Target, translation initiation factor IF-1 from Verrucomicrobiota: MSRPGHIEEDGIVCEVRSECVCVVQLANGHKLWAGISRRDAGKQRLAVGDRVRVEISVYDVSRGRIVMPVRRETSDDI

Starting antibody Fv: VH: EVQLQESGPSLVKPSQTLSLTCSVTGDSITNGTWSWIRKFPGNKLEYMGYIAFNGKTEYHPSLKSRISITRDTSKNQHYLQLSSVTTEDTATYYCANLSRGYWGEGTLVTVSA VL: DIVLTQSPATLSVTPGDSVSLSCRASQSVGSYLHWYQQKSHESPRLLIKYASELLSGIPSRFSGSGSGTDFTLSINSVETEDFGMYFCQQTDAFPPTFGGGTKLEIK

Predicted structure:
Amino acid sequence: MSRPGHIEEDGIVCEVRSECVCVVQLANGHKLWAGISRRDAGKQRLAVGDRVRVEISVYDVSRGRIVMPVRRETSDDI
Amino acid sequence: EVQLQESGPSLVKPSQTLSLTCSVTGDSITNGTWSWIRKFPGNKLEYMGYIAFNGKTEYHPSLKSRISITRDTSKNQHYLQLSSVTTEDTATYYCANLSRGYWGEGTLVTVSA
Amino acid sequence: DIVLTQSPATLSVTPGDSVSLSCRASQSVGSYLHWYQQKSHESPRLLIKYASELLSGIPSRFSGSGSGTDFTLSINSVETEDFGMYFCQQTDAFPPTFGGGTKLEIK
Repeated sequence: MSRPGHIEEDGIVCEVRSECVCVVQLANGHKLWAGISRRDAGKQRLAVGDRVRVEISVYDVSRGRIVMPVRRETSDDI
Repeated sequence: EVQLQESGPSLVKPSQTLSLTCSVTGDSITNGTWSWIRKFPGNKLEYMGYIAFNGKTEYHPSLKSRISITRDTSKNQHYLQLSSVTTEDTATYYCANLSRGYWGEGTLVTVSA
Repeated sequence: DIVLTQSPATLSVTPGDSVSLSCRASQSVGSYLHWYQQKSHESPRLLIKYASELLSGIPSRFSGSGSGTDFTLSINSVETEDFGMYFCQQTDAFPPTFGGGTKLEIK
């Protein structure tokens, strides 16, 4: 359930820019900058291919926040 | 260039439903979040609510019981309905994309018997 | 709702003067504070996002500063086209709210 003024969408990390910032692509093809707090970045690192849920402000849909926990796609999941 | 244009009746009687259309050209409404804002006499601005690109809506708590925001993505339009209007709903109504700073021209709606 | 209080309500100046417009929030909004200009019979025009990010096409004489509860819009050397209403808006908490405005007018 998203906070007021936000939506939540599933996406895949398609680029990692730093410990705290990545590019996420949504199912509809939309790409956005997604961040994780410095504290949460210390708990789990982002990698290309990670399935994530992002919280997106309705006032700036080019940016979002990674909602923890992060779920990683692996070959074991087939 | 992105343009937003409000349309609908300029005069509405008390107790009726105010219905407005926002027509968007130059961008798809599936690429952003689209809001309704009204400006009362005396220059007070009130955010009414939004419809997001995934169809989620959220409304100002004071309006929640009588407001509806919907869309038709094939027409690239979104809509405001405000039921049970009173003279206190007299205002200039704007549709907007706040993230990008796009606003329509605004339309004055007068609620009068 | 977060209340934004703008001061002064009216600011009378001569072109060429430098001015500062204040916006104070009833609780912290971080940097989620934006500035609009609205001239008579026109729609609001977004000038500044996130307290200090000047939008493309807005003259560099406009600048914004502040965070938390106290925010300032500055106009360095006011030009005749700058006269009109200025509103602050917060988007930290739903619903977004607007200040009451500052009217910038010619002395």

The site joins the target's N-terminal stretch, S2 to E9, with L26, N28, H30 and the segment from V58 to R63. At the start, heavy-chain CDR-H2 lies along the N-terminal stretch, while residues from both antibody chains gather around target Y59. Numbering is sequential along each chain and follows no antibody scheme.

All structures and binding effects here are computational predictions, with no experimental measurement behind them. Each step mutates the parent, meaning the best design so far, and is compared with it.

## Step 1: heavy-chain K56R and L98A

Combining heavy-chain K56R with L98A leaves predicted affinity about the same. Arginine keeps the lysine's hydrogen bonds to target S2 and the H6 backbone but gives up its contact with I7. Alanine only grazes target Y59, which leucine rested against.

Elsewhere, heavy-chain T33 gains a hydrogen bond to the target V58 backbone, and light-chain H34 and Y50 reach target Y59 and R63, respectively. Heavy-chain A52 loses target I7, and light-chain P96 loses Y59. Gains and losses may cancel, and the starting design remains the parent.

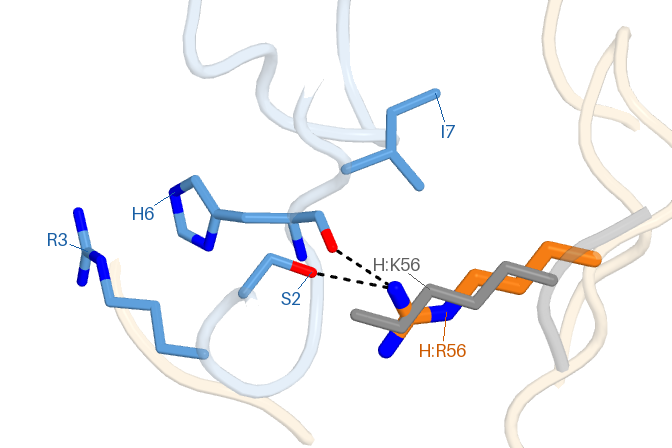
Heavy-chain K56R beside target S2, H6 and I7, with the old side chain in gray, the new one in orange and target residues in blue. Each close-up shows one of several predicted models, with close polar atoms joined by dashes; the text goes by what most predictions agree on, which may be fewer bonds.

## Step 2: heavy-chain T33V

Heavy-chain T33V, in CDR-H1, is expected to help. Both side chains sit against target V58, and the only contact change is that heavy-chain N54 leaves target I7. Valine has threonine's shape with a methyl in place of the hydroxyl, which plausibly suits a nonpolar neighbor better. T33V is carried forward.

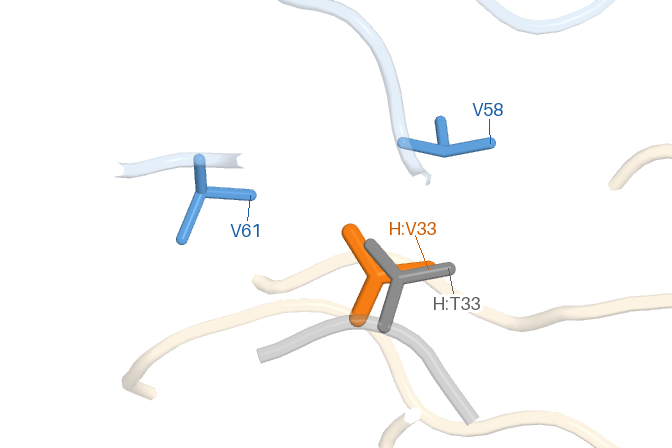
Heavy-chain T33V with target V58 and V61.

## Step 3: heavy-chain Y50R and S99K

With heavy-chain Y50R and S99K, the antibody is far less likely to bind, by the model. In the parent, the tyrosine lies against target V58, while the serine touches D60 and hydrogen-bonds to the V61 backbone. The variant has no reliable placement on the target. Long, charged side chains may fit poorly in either spot, but their effects cannot be separated. Neither is kept.

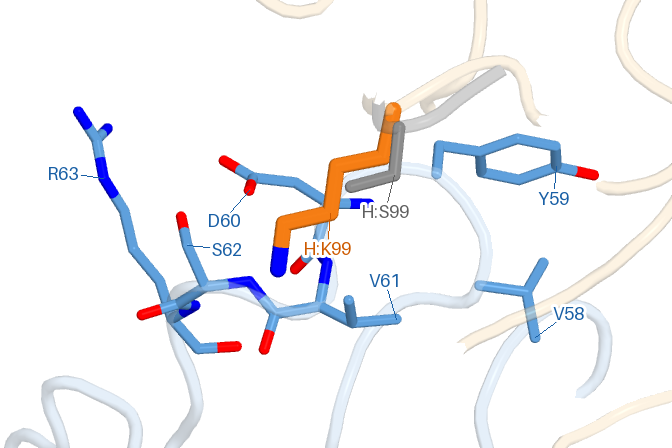
Heavy-chain S99K near target D60, V61 and R63, with the variant laid onto the parent's pose.

## Step 4: heavy-chain F53I and light-chain F94L

Heavy-chain F53I paired with light-chain F94L underperforms badly in silico. The parent's heavy-chain F53 spans target I7, E9 and L26, and light-chain F94 covers P4 and G5. With both rings replaced, the model finds no convincing complex. The new side chains are still hydrophobic, so ring size or flatness may matter at one or both positions. The parent stands.

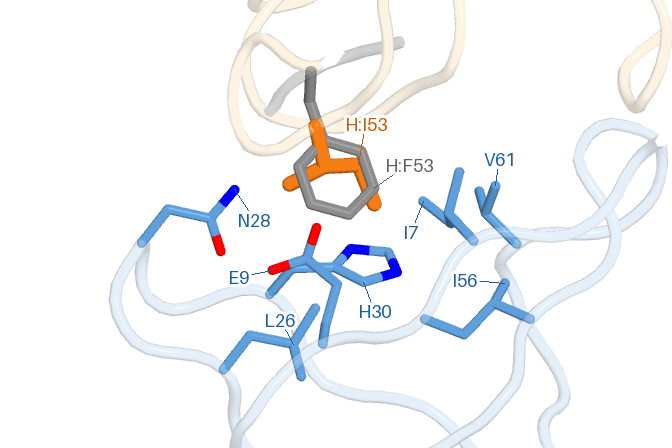
Heavy-chain F53I among target I7, E9, L26 and V61.

## Step 5: heavy-chain N54D and light-chain F94L

Predicted affinity is much lower when heavy-chain N54D accompanies light-chain F94L. The asparagine touches and hydrogen-bonds to target E9. Aspartate cannot donate that bond and would bring a negative charge up to the glutamate. The binding mode becomes uncertain, though removing the light-chain ring from target P4 and G5 could also be responsible. Both mutations are dropped.

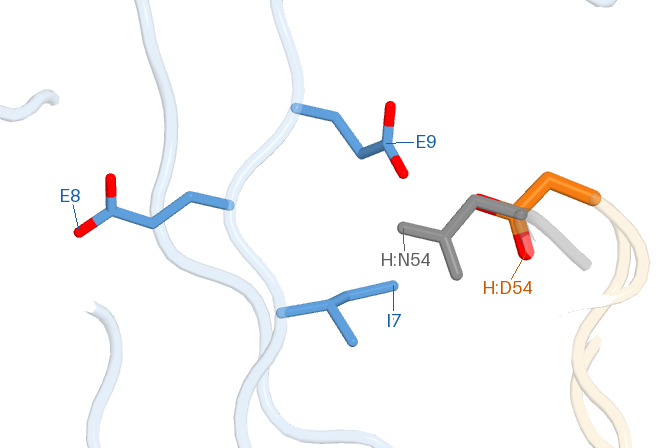
Heavy-chain N54D next to target I7, E8 and E9.

## Step 6: heavy-chain G32W and Y50A

Together, heavy-chain G32W and Y50A are expected to hurt severely. Tryptophan reaches target H30 and V61, where glycine made no consistent contact, but alanine retains little of the tyrosine's hold on V58. Heavy-chain E58 picks up target G5 and V58, and light-chain Y50 picks up R63, while heavy-chain A52 and L98 lose target I7 and Y59, respectively.

The new contacts may not repay the space left by the tyrosine, or the tryptophan may itself distort the fit. The parent is unchanged.

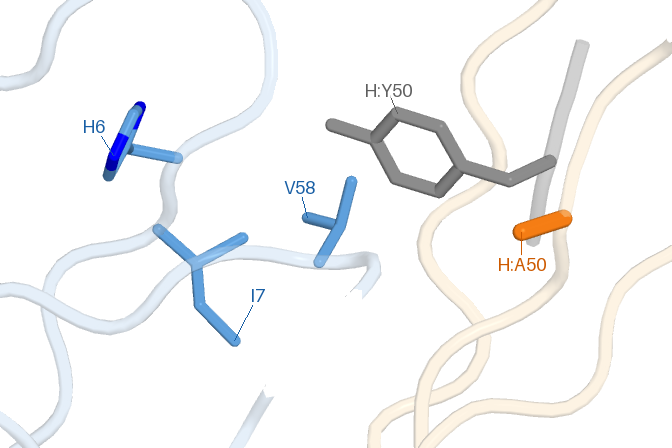
Heavy-chain Y50A with target H6, I7 and V58.

## Step 7: heavy-chain F53N

On its own, heavy-chain F53N sharply lowers predicted affinity. The ring that covered target I7, E9 and L26 becomes a small polar amide, and the complex can no longer be modelled with confidence. This single mutation suggests that covering the nonpolar I7 and L26 side chains is central to the interface. Phenylalanine stays.

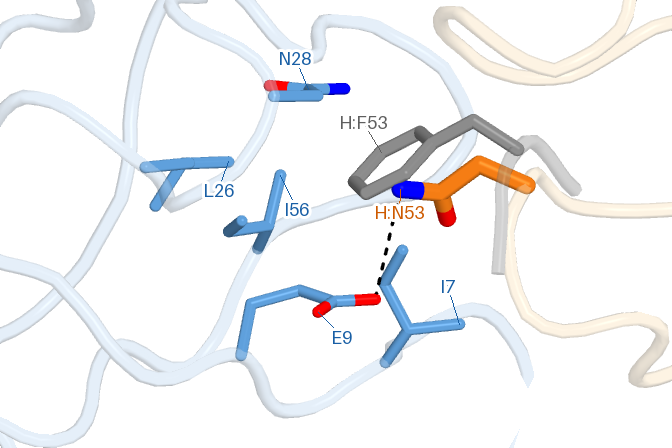
Heavy-chain F53N facing target I7, E9 and L26.

## Step 8: heavy-chain E58V

The heavy-chain E58V variant falls far behind the parent in silico. Glutamate lies along target P4 and hydrogen-bonds to the G5 backbone, whereas valine only brushes P4 and has no polar group. Heavy-chain Y50 now touches G5 and bonds to its backbone, while light-chain F94 loses G5. The substitute bond apparently cannot replace the glutamate's, and the mutation is discarded.

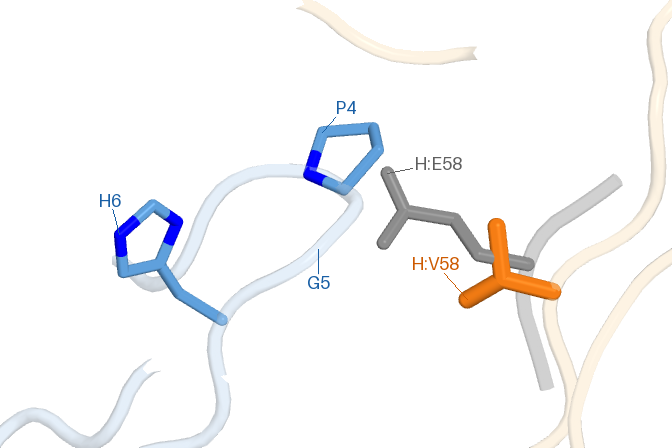
Heavy-chain E58V alongside target P4, G5 and H6.

## Step 9: heavy-chain K56H and light-chain Y50V

Heavy-chain K56H plus light-chain Y50V makes binding less likely, by the model. Histidine keeps the contact with target I7 but loses the lysine's hydrogen bonds to S2 and the H6 backbone. Valine has no lasting target contact, where tyrosine touched and hydrogen-bonded to D60. Heavy-chain S99 also trades its bond to the target V61 backbone for contact with Y59. Polar losses in either chain could explain the decline, and neither mutation is kept.

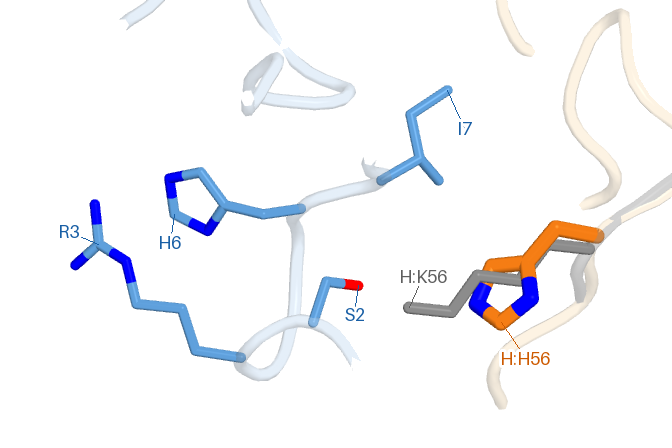
Heavy-chain K56H with target S2, H6 and I7.

## Step 10: heavy-chain F53L and S99R

Introducing heavy-chain F53L and S99R gives much lower predicted affinity. The model cannot settle on a bound arrangement. Leucine may cover target I7 and L26 less fully than phenylalanine, and arginine may crowd the spot where serine meets the target V61 backbone, even with acidic D60 nearby. Either could be the cause, and the parent is retained.

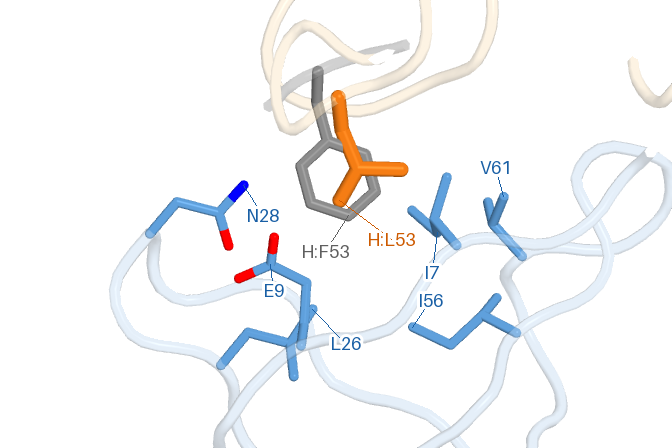
Heavy-chain F53L near target I7, E9 and L26.

## Step 11: heavy-chain N54D and E58I

The pairing of heavy-chain N54D and E58I is expected to hurt greatly. No dependable complex emerges. Aspartate again threatens repulsion with target E9, and isoleucine cannot reproduce the glutamate's bond to the target G5 backbone. Since E58V alone was very costly, this result says little about N54D itself. Both are set aside.

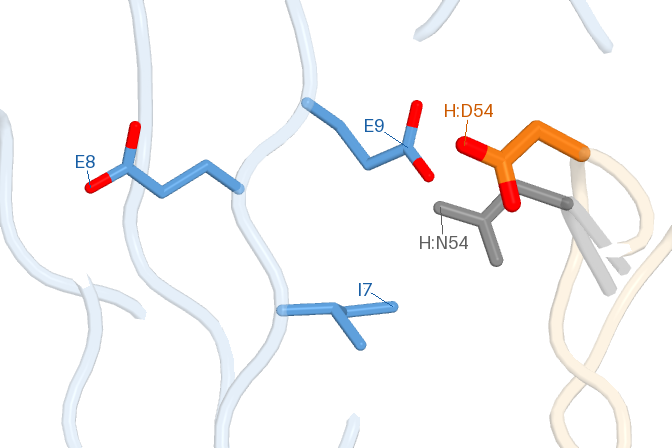
Heavy-chain N54D with target E9 and its neighbors I7 and E8.

## Step 12: heavy-chain K56Y

Heavy-chain K56Y underperforms the parent in silico. Like histidine, tyrosine keeps target I7 but forfeits the hydrogen bonds to S2 and the H6 backbone. A new contact between heavy-chain S99 and target Y59 does not make up the difference. The arginine variant in step 1 kept those bonds and held level, so a long, flexible, positive donor seems more useful here than a ring. Lysine remains.

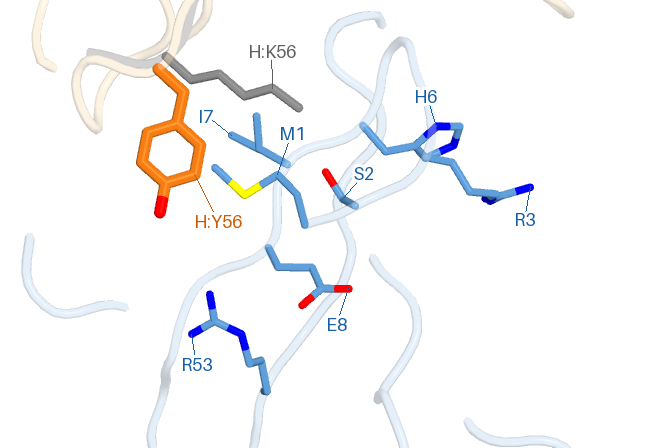
Heavy-chain K56Y beside target S2, R3, H6 and I7.

## Step 13: light-chain E53R

Predicted affinity is essentially unchanged by light-chain E53R, in CDR-L2. Glutamate has no persistent target contact, and arginine places a positive charge near target R63. Heavy-chain Y47 also loses target Y59. Neither change has an evident cost, perhaps because flexible arginines at the rim can be screened by water. The mutation is not carried forward.

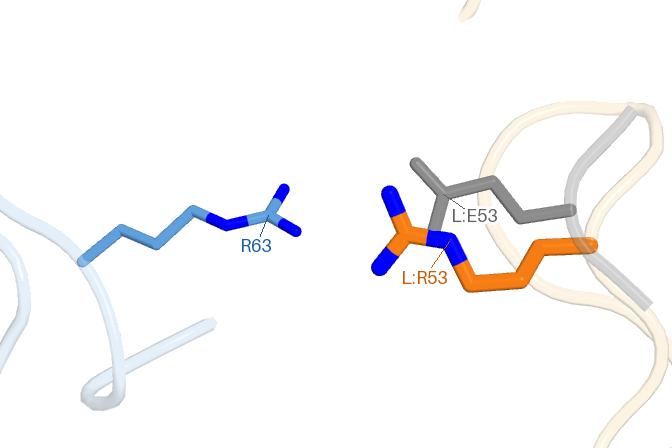
Light-chain E53R and target R63.

## Step 14: heavy-chain N31Q

With heavy-chain N31Q, in CDR-H1, binding is more likely, by the model. Asparagine only skims target N28, whereas glutamine hydrogen-bonds to its backbone. The extra methylene probably brings the same amide chemistry within reach. N31Q joins T33V in the parent.

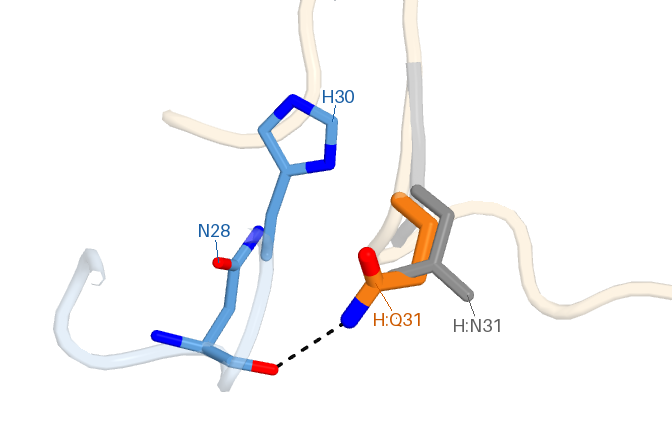
Heavy-chain N31Q with target N28 and H30.

## Step 15: heavy-chain E58K

Heavy-chain E58K sends predicted affinity far lower. The model no longer places the antibody reliably. Lysine is long enough to lie along target P4, but it reverses the charge and cannot accept a hydrogen bond, as the glutamate presumably does from the G5 backbone. Glutamate is retained.

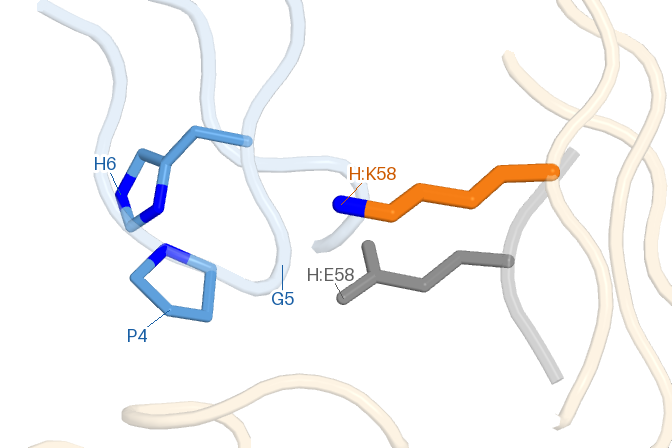
Heavy-chain E58K near target P4, G5 and H6.

## Step 16: light-chain E53T and P96A

The variant with light-chain E53T and P96A outperforms the parent in silico. Position 53 has no regular target contact before or after. In CDR-L3, alanine keeps the proline's contact with target Y59 and adds a hydrogen bond to it through its own backbone. Heavy-chain S99 also gains contact with target D60.

Replacing proline frees a backbone NH, which is a plausible source of the gain, although neither mutation is tested alone. Both are carried forward.

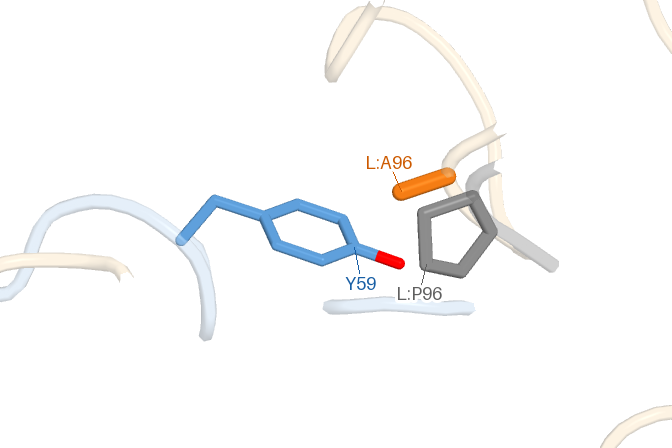
Light-chain P96A beside target Y59.

## Step 17: heavy-chain E58Y

A tyrosine at this position, heavy-chain E58Y, is expected to hurt a great deal. It makes no sustained target contact, abandoning P4 and the G5 backbone. Nearby, heavy-chain K56 loses target I7 and its bond to the H6 backbone. The glutamate may therefore help position the N-terminal stretch for its neighbors too. The parent keeps it.

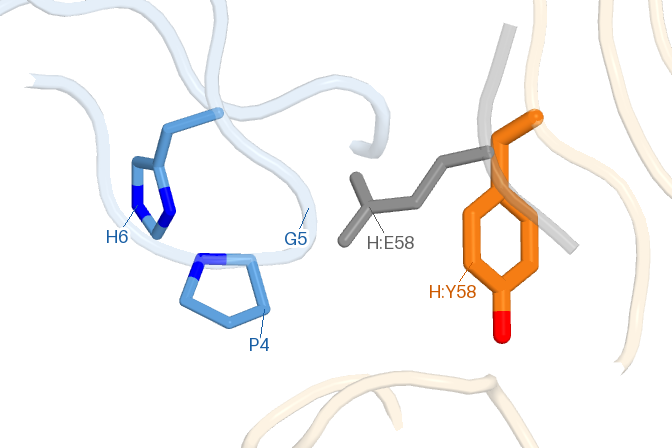
Heavy-chain E58Y with target P4, G5 and H6.

## Step 18: heavy-chain A52M

After heavy-chain A52M, the design is much less likely to bind, by the model. Methionine touches target I7 just as alanine does, but the surroundings suffer. Heavy-chain Q31 loses its bond to the target N28 backbone, heavy-chain N54 its close packing with target E9, and heavy-chain K56 its bond to target S2. The larger side chain probably wedges the surfaces apart. Alanine stays.

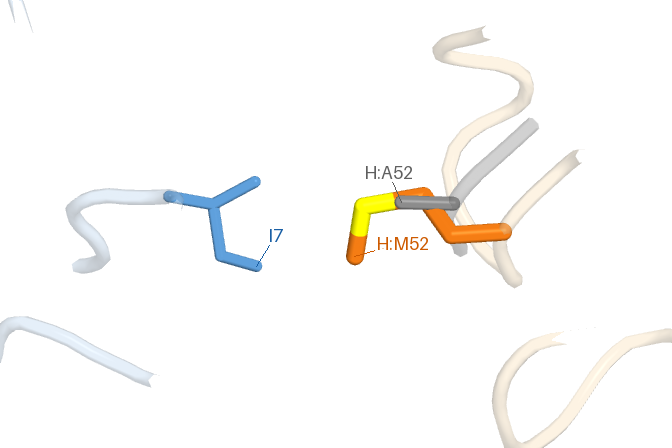
Heavy-chain A52M against target I7.

## The final design

The best design comes from step 16 and carries heavy-chain N31Q and T33V with light-chain E53T and P96A. Its predicted affinity is much higher than the starting antibody's, and its interface is modelled with confidence.

Final sequence: VH: EVQLQESGPSLVKPSQTLSLTCSVTGDSITQGVWSWIRKFPGNKLEYMGYIAFNGKTEYHPSLKSRISITRDTSKNQHYLQLSSVTTEDTATYYCANLSRGYWGEGTLVTVSA VL: DIVLTQSPATLSVTPGDSVSLSCRASQSVGSYLHWYQQKSHESPRLLIKYASTLLSGIPSRFSGSGSGTDFTLSINSVETEDFGMYFCQQTDAFPATFGGGTKLEIK

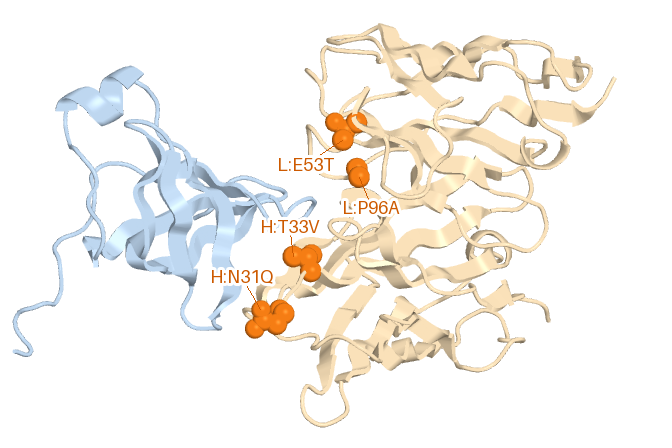
The whole final complex, with the target in pale blue, the antibody in pale orange and side chains that differ from the start as orange spheres.

## What the target wants

The predictions favor preserving CDR-H2. Single mutations point to heavy-chain F53 over target I7 and L26, a small heavy-chain A52 beside I7, and heavy-chain E58 against target P4 and the G5 backbone. Heavy-chain position 56 suits lysine, or possibly arginine, for bonding to target S2 and H6.

Around that core, they favor nonpolar heavy-chain V33 against target V58 and heavy-chain Q31 reaching the target N28 backbone. Light-chain A96 offers a backbone bond to target Y59, which heavy-chain Y47 and L98 and light-chain T91 also surround. Light-chain position 53 appears tolerant.

Paired mutations give weaker grounds for keeping the rings of heavy-chain Y50, light-chain Y50 and light-chain F94, a neutral donor at heavy-chain 54 facing target E9, and a small serine at heavy-chain 99.

The changes to avoid, by the model, are added bulk at heavy-chain 52, loss of the ring at 53, an aromatic at 56, and a hydrophobic, aromatic or positive replacement for the glutamate at 58.